The site on this Holliday junction resolvase posed a mixed chemical problem. A loop carrying proline, phenylalanine and asparagine lay beside a helix and several strands, where basic and acidic side chains mingled with nonpolar ones. An antibody Fv had to cover the greasy parts without leaving nearby charges stranded.

Target sequence: MAMRGYYGEKRRINEMRKAGWIGFRLTGTVGDLSYGADVVFLRRNPFNGEIEVRIEQIKFTSKDVYYFDKRARSEWKRLRKLSEKLKIPCYFVVYFKNKGKVVLKVNGEPPKSVRL

Starting Fv: VH: QVQLQQPGAELVKPGASVKLSCKASGYTFTSSAIHWVKQRPGRGLEWIGRIFPKDDETKYNEKFKSKATLTVDKPSSTAYMQLSSLTSEDSAVYYCARYQLINGIDETYWGQGTTLTVSS VL: QAVVTQESALTTSPGETVTLTCRSSTGADPDANGVNWVQEKPDHLFTGLIGGSENRMPGVPARFSGSLIGDKAALTITGAQTEDEAIYFCALFANNQMVFGGGTKLTVL

A model of the two together, with the target as the first chain:
Amino acid sequence: MAMRGYYGEKRRINEMRKAGWIGFRLTGTVGDLSYGADVVFLRRNPFNGEIEVRIEQIKFTSKDVYYFDKRARSEWKRLRKLSEKLKIPCYFVVYFKNKGKVVLKVNGEPPKSVRL
Amino acid sequence: QVQLQQPGAELVKPGASVKLSCKASGYTFTSSAIHWVKQRPGRGLEWIGRIFPKDDETKYNEKFKSKATLTVDKPSSTAYMQLSSLTSEDSAVYYCARYQLINGIDETYWGQGTTLTVSS
Amino acid sequence: QAVVTQESALTTSPGETVTLTCRSSTGADPDANGVNWVQEKPDHLFTGLIGGSENRMPGVPARFSGSLIGDKAALTITGAQTEDEAIYFCALFANNQMVFGGGTKLTVL
């Protein structure tokens, strides 16, 4: 049975696989609890041949707008620190039910909200 | 500084094979991939395949698997594409392009293309 | 299988802002691959503009920018110039293959 958070992560992993990414869920790990990271993705970049890593926090909403509440802002801040420490790009990915998604690169401050 | 030198033109007969060259300079040849692209008038760009000179690993567009063979010669910093069993459908401009990740940026550099004419 | 769709042609004027788009019909989203933008000028002159969807290559004028908008990649020319008249292709990786869009012919009048 897919939970809302698990469903979004599984959906993202399947989408990223089409571009050659292998996703590893971080649920219940130090990466999840300490750094606000849901999935780490690895691939050999198909253009240049280098090993790439990207780290994502994945959100799913049934609303037309996603607001960065206290929890989301904390996750952003922790993920930003991880990105700066490791020099690895990190993103927030927000799925809007039955519509599309917004992909935000984590740097600076999070927006107050995002919509399609 | 980065250059990919290709012969300007090749004229070949149907049924023959041709080996197109792409000589790289201005960078470490083994540090990035070489891609090959076909362009016919009004048909846009078709990716043929790519080779990683570091380990000779290749990937091909399914449409070109039986047509094209990609190789490299590391000492001369030259990539090659052999096209076999040539027909008029193979008449096109063929480009090599270099792809390298530098400081988080996928940098691409293109050769000027070789015009291949397959004619009797 | 995967089709990458671009506008076939756009017309703009010097000084105007124009946005070209790039979308995969069935494959991975542009954000998953990093979309590359390349400019073709007369005599088959290809110049790389944008890598990784948003990163301008060295030497490319600042008026060119790449972004992701919804399910599309976008190339925006802010303050178009007559020399920007060209064909613009996007490329992304789908189903283990690189796929080019059909190209957008930009006319600057």

Residues are numbered sequentially along each chain, without an antibody numbering scheme, and binder residues are labelled heavy or light. All structures and outcomes here are a structural model's predictions, plausible but never checked by experiment.

In the starting design, target F47 and N48 sat among heavy A33, H35, F52, Y99 and D106 and light M98, while CDR-L1 reached across the helix and strands. Each mutant was compared with the reference, the best design up to that point.

## Mutant 1: heavy L101F

In the heavy L101F variant, the predicted bond with the target was weaker than in the reference. The CDR-H3 leucine had only grazed target N48 and E50, and with phenylalanine the complex could not be placed reliably. A rigid ring may have been awkward beside these polar groups, but there were no dependable contacts to confirm this. Leucine stayed.

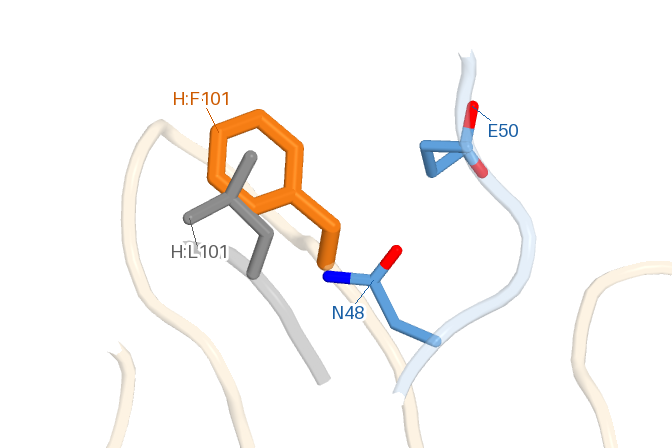
Heavy L101F near target N48 and E50, with the old side chain gray, the new one orange and target residues blue. Each close-up shows one of several predicted models, with close polar atoms joined by dashes; a bond that most other predictions lack is treated as absent in the text.

## Mutant 2: light E54Y

With light E54Y, the binder was predicted to grip the target much more tightly. The CDR-L2 glutamate had made no lasting contact, whereas tyrosine lay against target Y91 and V103. An aromatic ring can cover such nonpolar strand surface without the cost of burying a charge, which probably explained the gain.

The wider interface shifted too. Heavy L101, heavy N103 and light D31 gained packing against target E52, K87 and K101, respectively. Heavy F52 and D55 lost their contacts with target R44, and light F93 left target A19. This mutant became the reference.

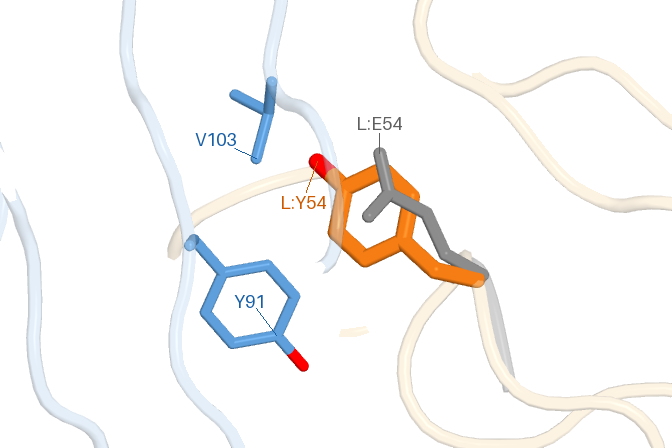
Light E54Y with target Y91 and V103, the old binder superimposed on the new pose.

## Mutant 3: light G34V

In the presence of light G34V, predicted binding was greatly diminished. Valine packed against target F47, which the CDR-L1 glycine had merely brushed. However, light N33 lost its backbone hydrogen bond to target R43, and light L68 came away from target K101. The branched side chain probably distorted a loop that relied on glycine's small size or backbone freedom. Glycine was kept.

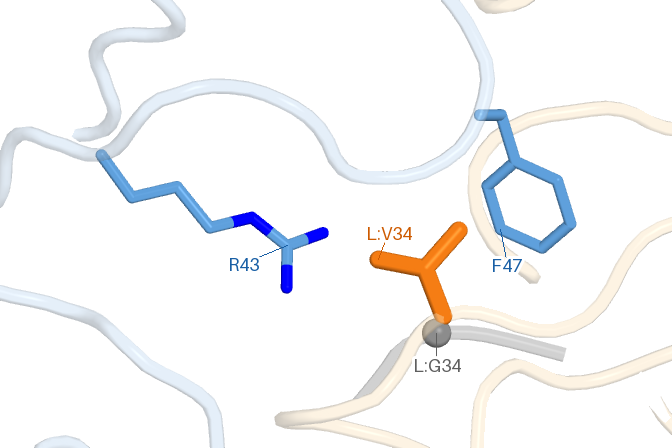
Light G34V beside target R43 and F47.

## Mutant 4: light L92W

In the light L92W variant, the modelled bond was far weaker than in the reference. The CDR-L3 leucine had been at the fringe of target F47, and tryptophan found no stable target contact. Light N36 lost its packing on F47, and light D31 and L68 lost theirs on target K101. The bulky indole seems to have displaced its neighbours, so leucine remained.

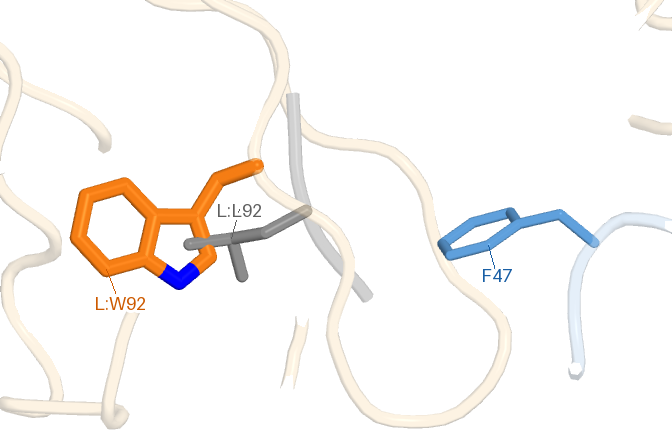
Light L92W and target F47.

## Mutant 5: light N33Y

With light N33Y, the binder appeared in the model to hold the target more tightly. The CDR-L1 asparagine had contributed a backbone hydrogen bond to target R43. Tyrosine preserved it, packed against target K18 and A19 on the helix, and hydrogen-bonded to the K18 backbone. A ring with a polar tip plausibly suited this mix of aliphatic surface and exposed main chain. Although light D31 lost its packing on target V103, this mutant became the reference, carrying both tyrosines forward.

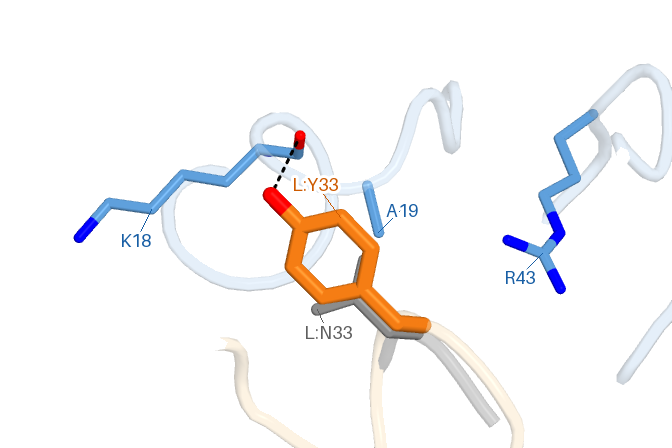
Light N33Y with target K18, A19 and R43.

## Mutant 6: light N55D

In the presence of light N55D, computed binding was diminished. The CDR-L2 asparagine had hydrogen-bonded to target Y91 and K105. Aspartate still packed on K105 and formed a salt bridge with it, but gave up the bond to Y91. Elsewhere, light D31 lost its salt bridge to target K101, while heavy L101 gained a backbone hydrogen bond to target E50. The neutral amide, able both to donate and to accept, apparently served this spot better than a charge, and it was retained.

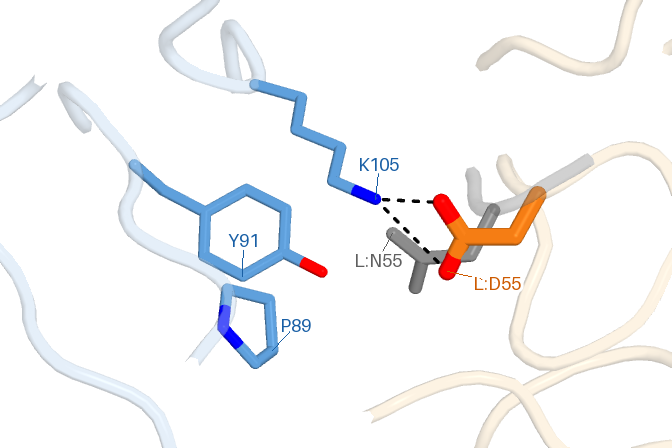
Light N55D among target P89, Y91 and K105.

## Mutant 7: light D31E

In the light D31E variant, the bond with the target was expected to be far weaker. The CDR-L1 aspartate had formed salt bridges with target R12, R54 and K101, along with a backbone hydrogen bond to R54 and packing on K101. Glutamate kept only the R54 salt bridge and leaned against target V103. Since the charge was unchanged, the extra methylene presumably pushed the carboxylate out of register with the basic cluster. Aspartate stayed.

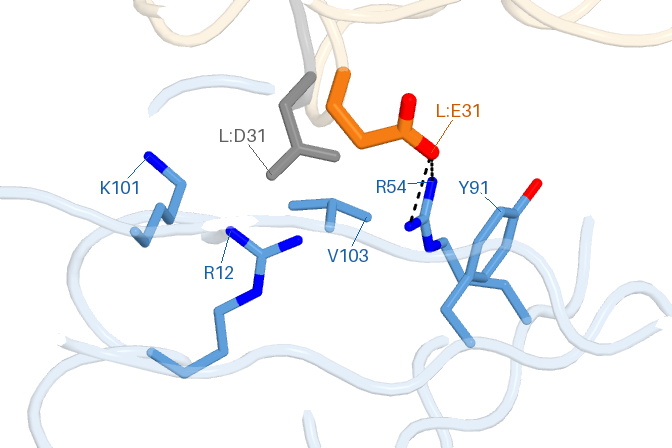
Light D31E amid target R12, R54, Y91, K101 and V103.

## Mutant 8: light Y54E

With light Y54E, the binder was predicted to bind much less tightly. This substitution restored the original glutamate, now alongside light Y33. Packing on target Y91 and V103 vanished, and the glutamate only skimmed target K105. Light N55 lost its hydrogen bond to Y91, light D31 its salt bridge to target K101, and heavy N103 its contact with target K87.

Gains elsewhere, including a salt bridge from heavy E57 to target R44, evidently did not compensate. The exchange had now favored tyrosine in both directions and in different backgrounds, so tyrosine was kept.

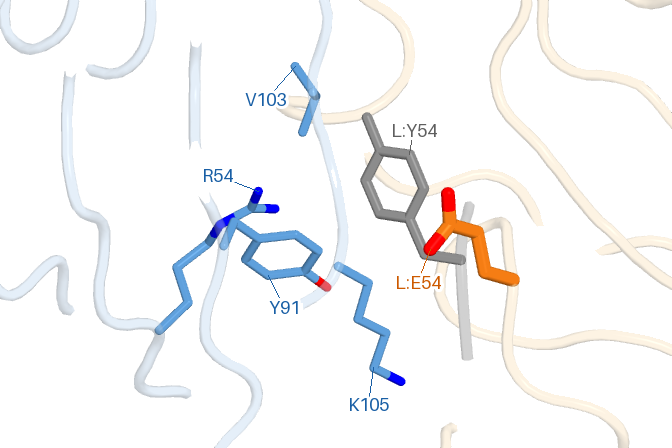
Light Y54E with target R54, Y91, V103 and K105.

## Mutant 9: heavy K54R

In the presence of heavy K54R, predicted binding seemed essentially unaffected. Neither lysine nor arginine at this CDR-H2 position engaged the target consistently, so exchanging one positive side chain for another had little to act on. The reference was unchanged.

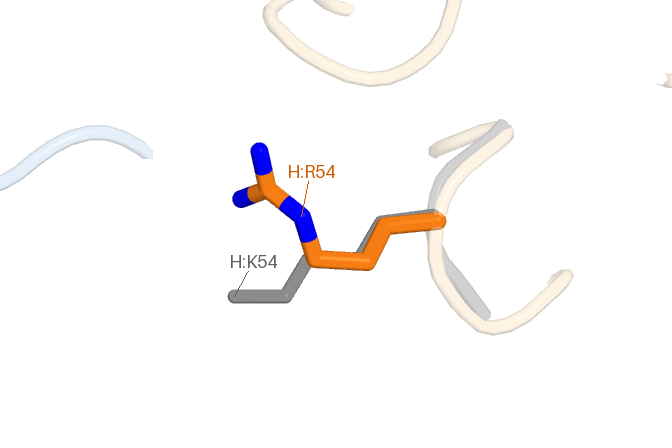
Heavy K54R, with no target residue near enough to be drawn.

## Mutant 10: heavy N103G

In the heavy N103G variant, the computed bond was about as strong as in the reference. The CDR-H3 asparagine had rested against target K87, which glycine scarcely reached. That contact with a flexible lysine was probably worth little. With no clear gain, asparagine remained.

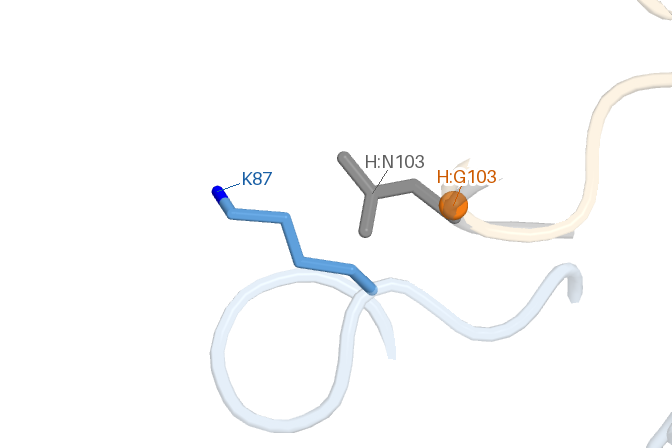
Heavy N103G next to target K87.

## Mutant 11: heavy L101K

With heavy L101K, the binder appeared in the model to bind far less tightly. Leucine by now packed against target E50 and E52. Lysine touched only E52 and, despite the opposite charges, formed no salt bridge. Heavy N103 left target K87, while heavy A33 gained a main-chain hydrogen bond to target N48 and heavy F52 regained packing on target R44.

Together with the phenylalanine result, this suggested a need for a moderately sized aliphatic side chain, perhaps to lie along the glutamates' methylene groups. Leucine was again retained.

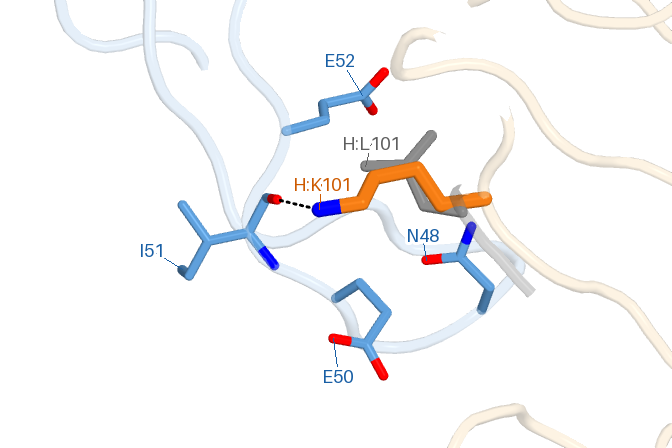
Heavy L101K with target N48, E50, I51 and E52.

## Mutant 12: light F93Q

In the presence of light F93Q, modelled binding was reduced. The CDR-L3 phenylalanine had covered target P46 and F47, but glutamine reached only F47, and light N36 lost its own contact there. Heavy R50 gained a hydrogen bond to the P46 backbone, and heavy F52 gained packing on F47. These apparently could not replace a flat nonpolar face against the proline ring, and phenylalanine stayed.

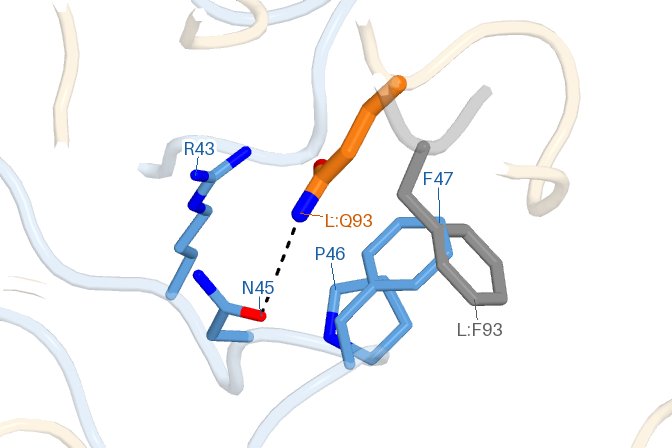
Light F93Q beside target R43, N45, P46 and F47.

## Mutant 13: light A91W

In the light A91W variant, the predicted bond was far weaker than in the reference. Alanine, at the base of CDR-L3, had made only marginal contact with target F47. Tryptophan yielded no trustworthy pose, so contacts could not explain the result, though crowding within the Fv was a reasonable guess. Alanine was kept.

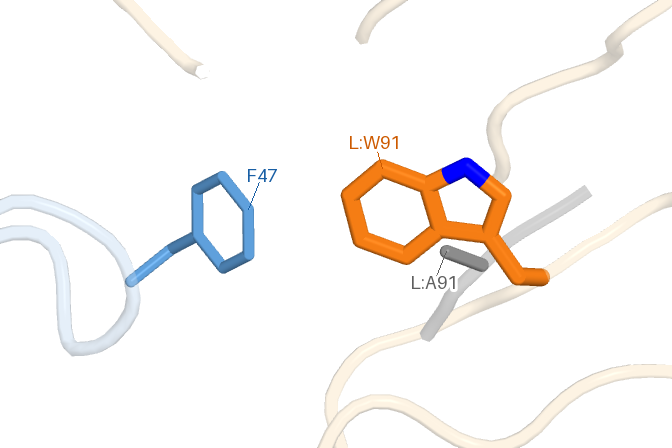
Light A91W and target F47.

## Mutant 14: heavy S32A

With heavy S32A, the binder was expected to bind about as tightly as the reference. The CDR-H1 serine had no persistent target contact, and alanine came just within reach of target E50. The hydroxyl seemed dispensable, but removing it brought no clear benefit, so the substitution was not adopted.

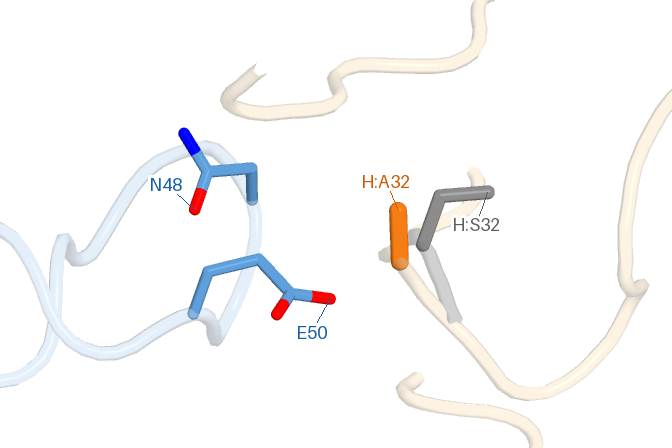
Heavy S32A near target N48 and E50.

The best design overall was mutant 5, combining light E54Y and N33Y. Its interface was modelled with confidence, and its predicted binding was far better than that of the starting Fv.

Final Fv: VH: QVQLQQPGAELVKPGASVKLSCKASGYTFTSSAIHWVKQRPGRGLEWIGRIFPKDDETKYNEKFKSKATLTVDKPSSTAYMQLSSLTSEDSAVYYCARYQLINGIDETYWGQGTTLTVSS VL: QAVVTQESALTTSPGETVTLTCRSSTGADPDAYGVNWVQEKPDHLFTGLIGGSYNRMPGVPARFSGSLIGDKAALTITGAQTEDEAIYFCALFANNQMVFGGGTKLTVL

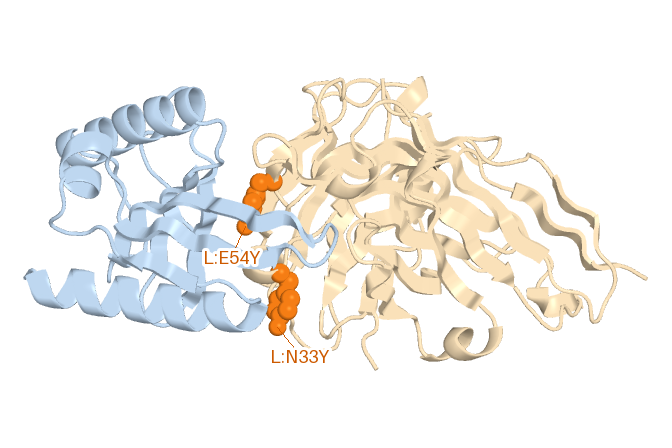
The final complex, with the target pale blue, the binder pale orange and the side chains that differ from the start as orange spheres.

On the target's strands, the predictions favored tyrosine at light 54 over target Y91 and V103, a neutral amide at light 55 between target Y91 and K105, and a short acid at light 31 among target R12, R54 and K101. On the helix, they favored tyrosine at light 33 against target K18 and A19. Around the loop, they preferred an aromatic at light 93 over target P46 and F47, and leucine at heavy 101 along neighbouring target E50 and E52. Heavy A33, H35, F52, Y99 and D106 and light M98 also held that loop, but were never varied. Heavy 32, 54 and 103 tolerated the substitutions tried.

The predictions argued against extra bulk at light 34, 91 and 92 near target F47, against lengthening the acid at light 31, and against adding a charge at light 55 or heavy 101 merely because an opposite one lay nearby.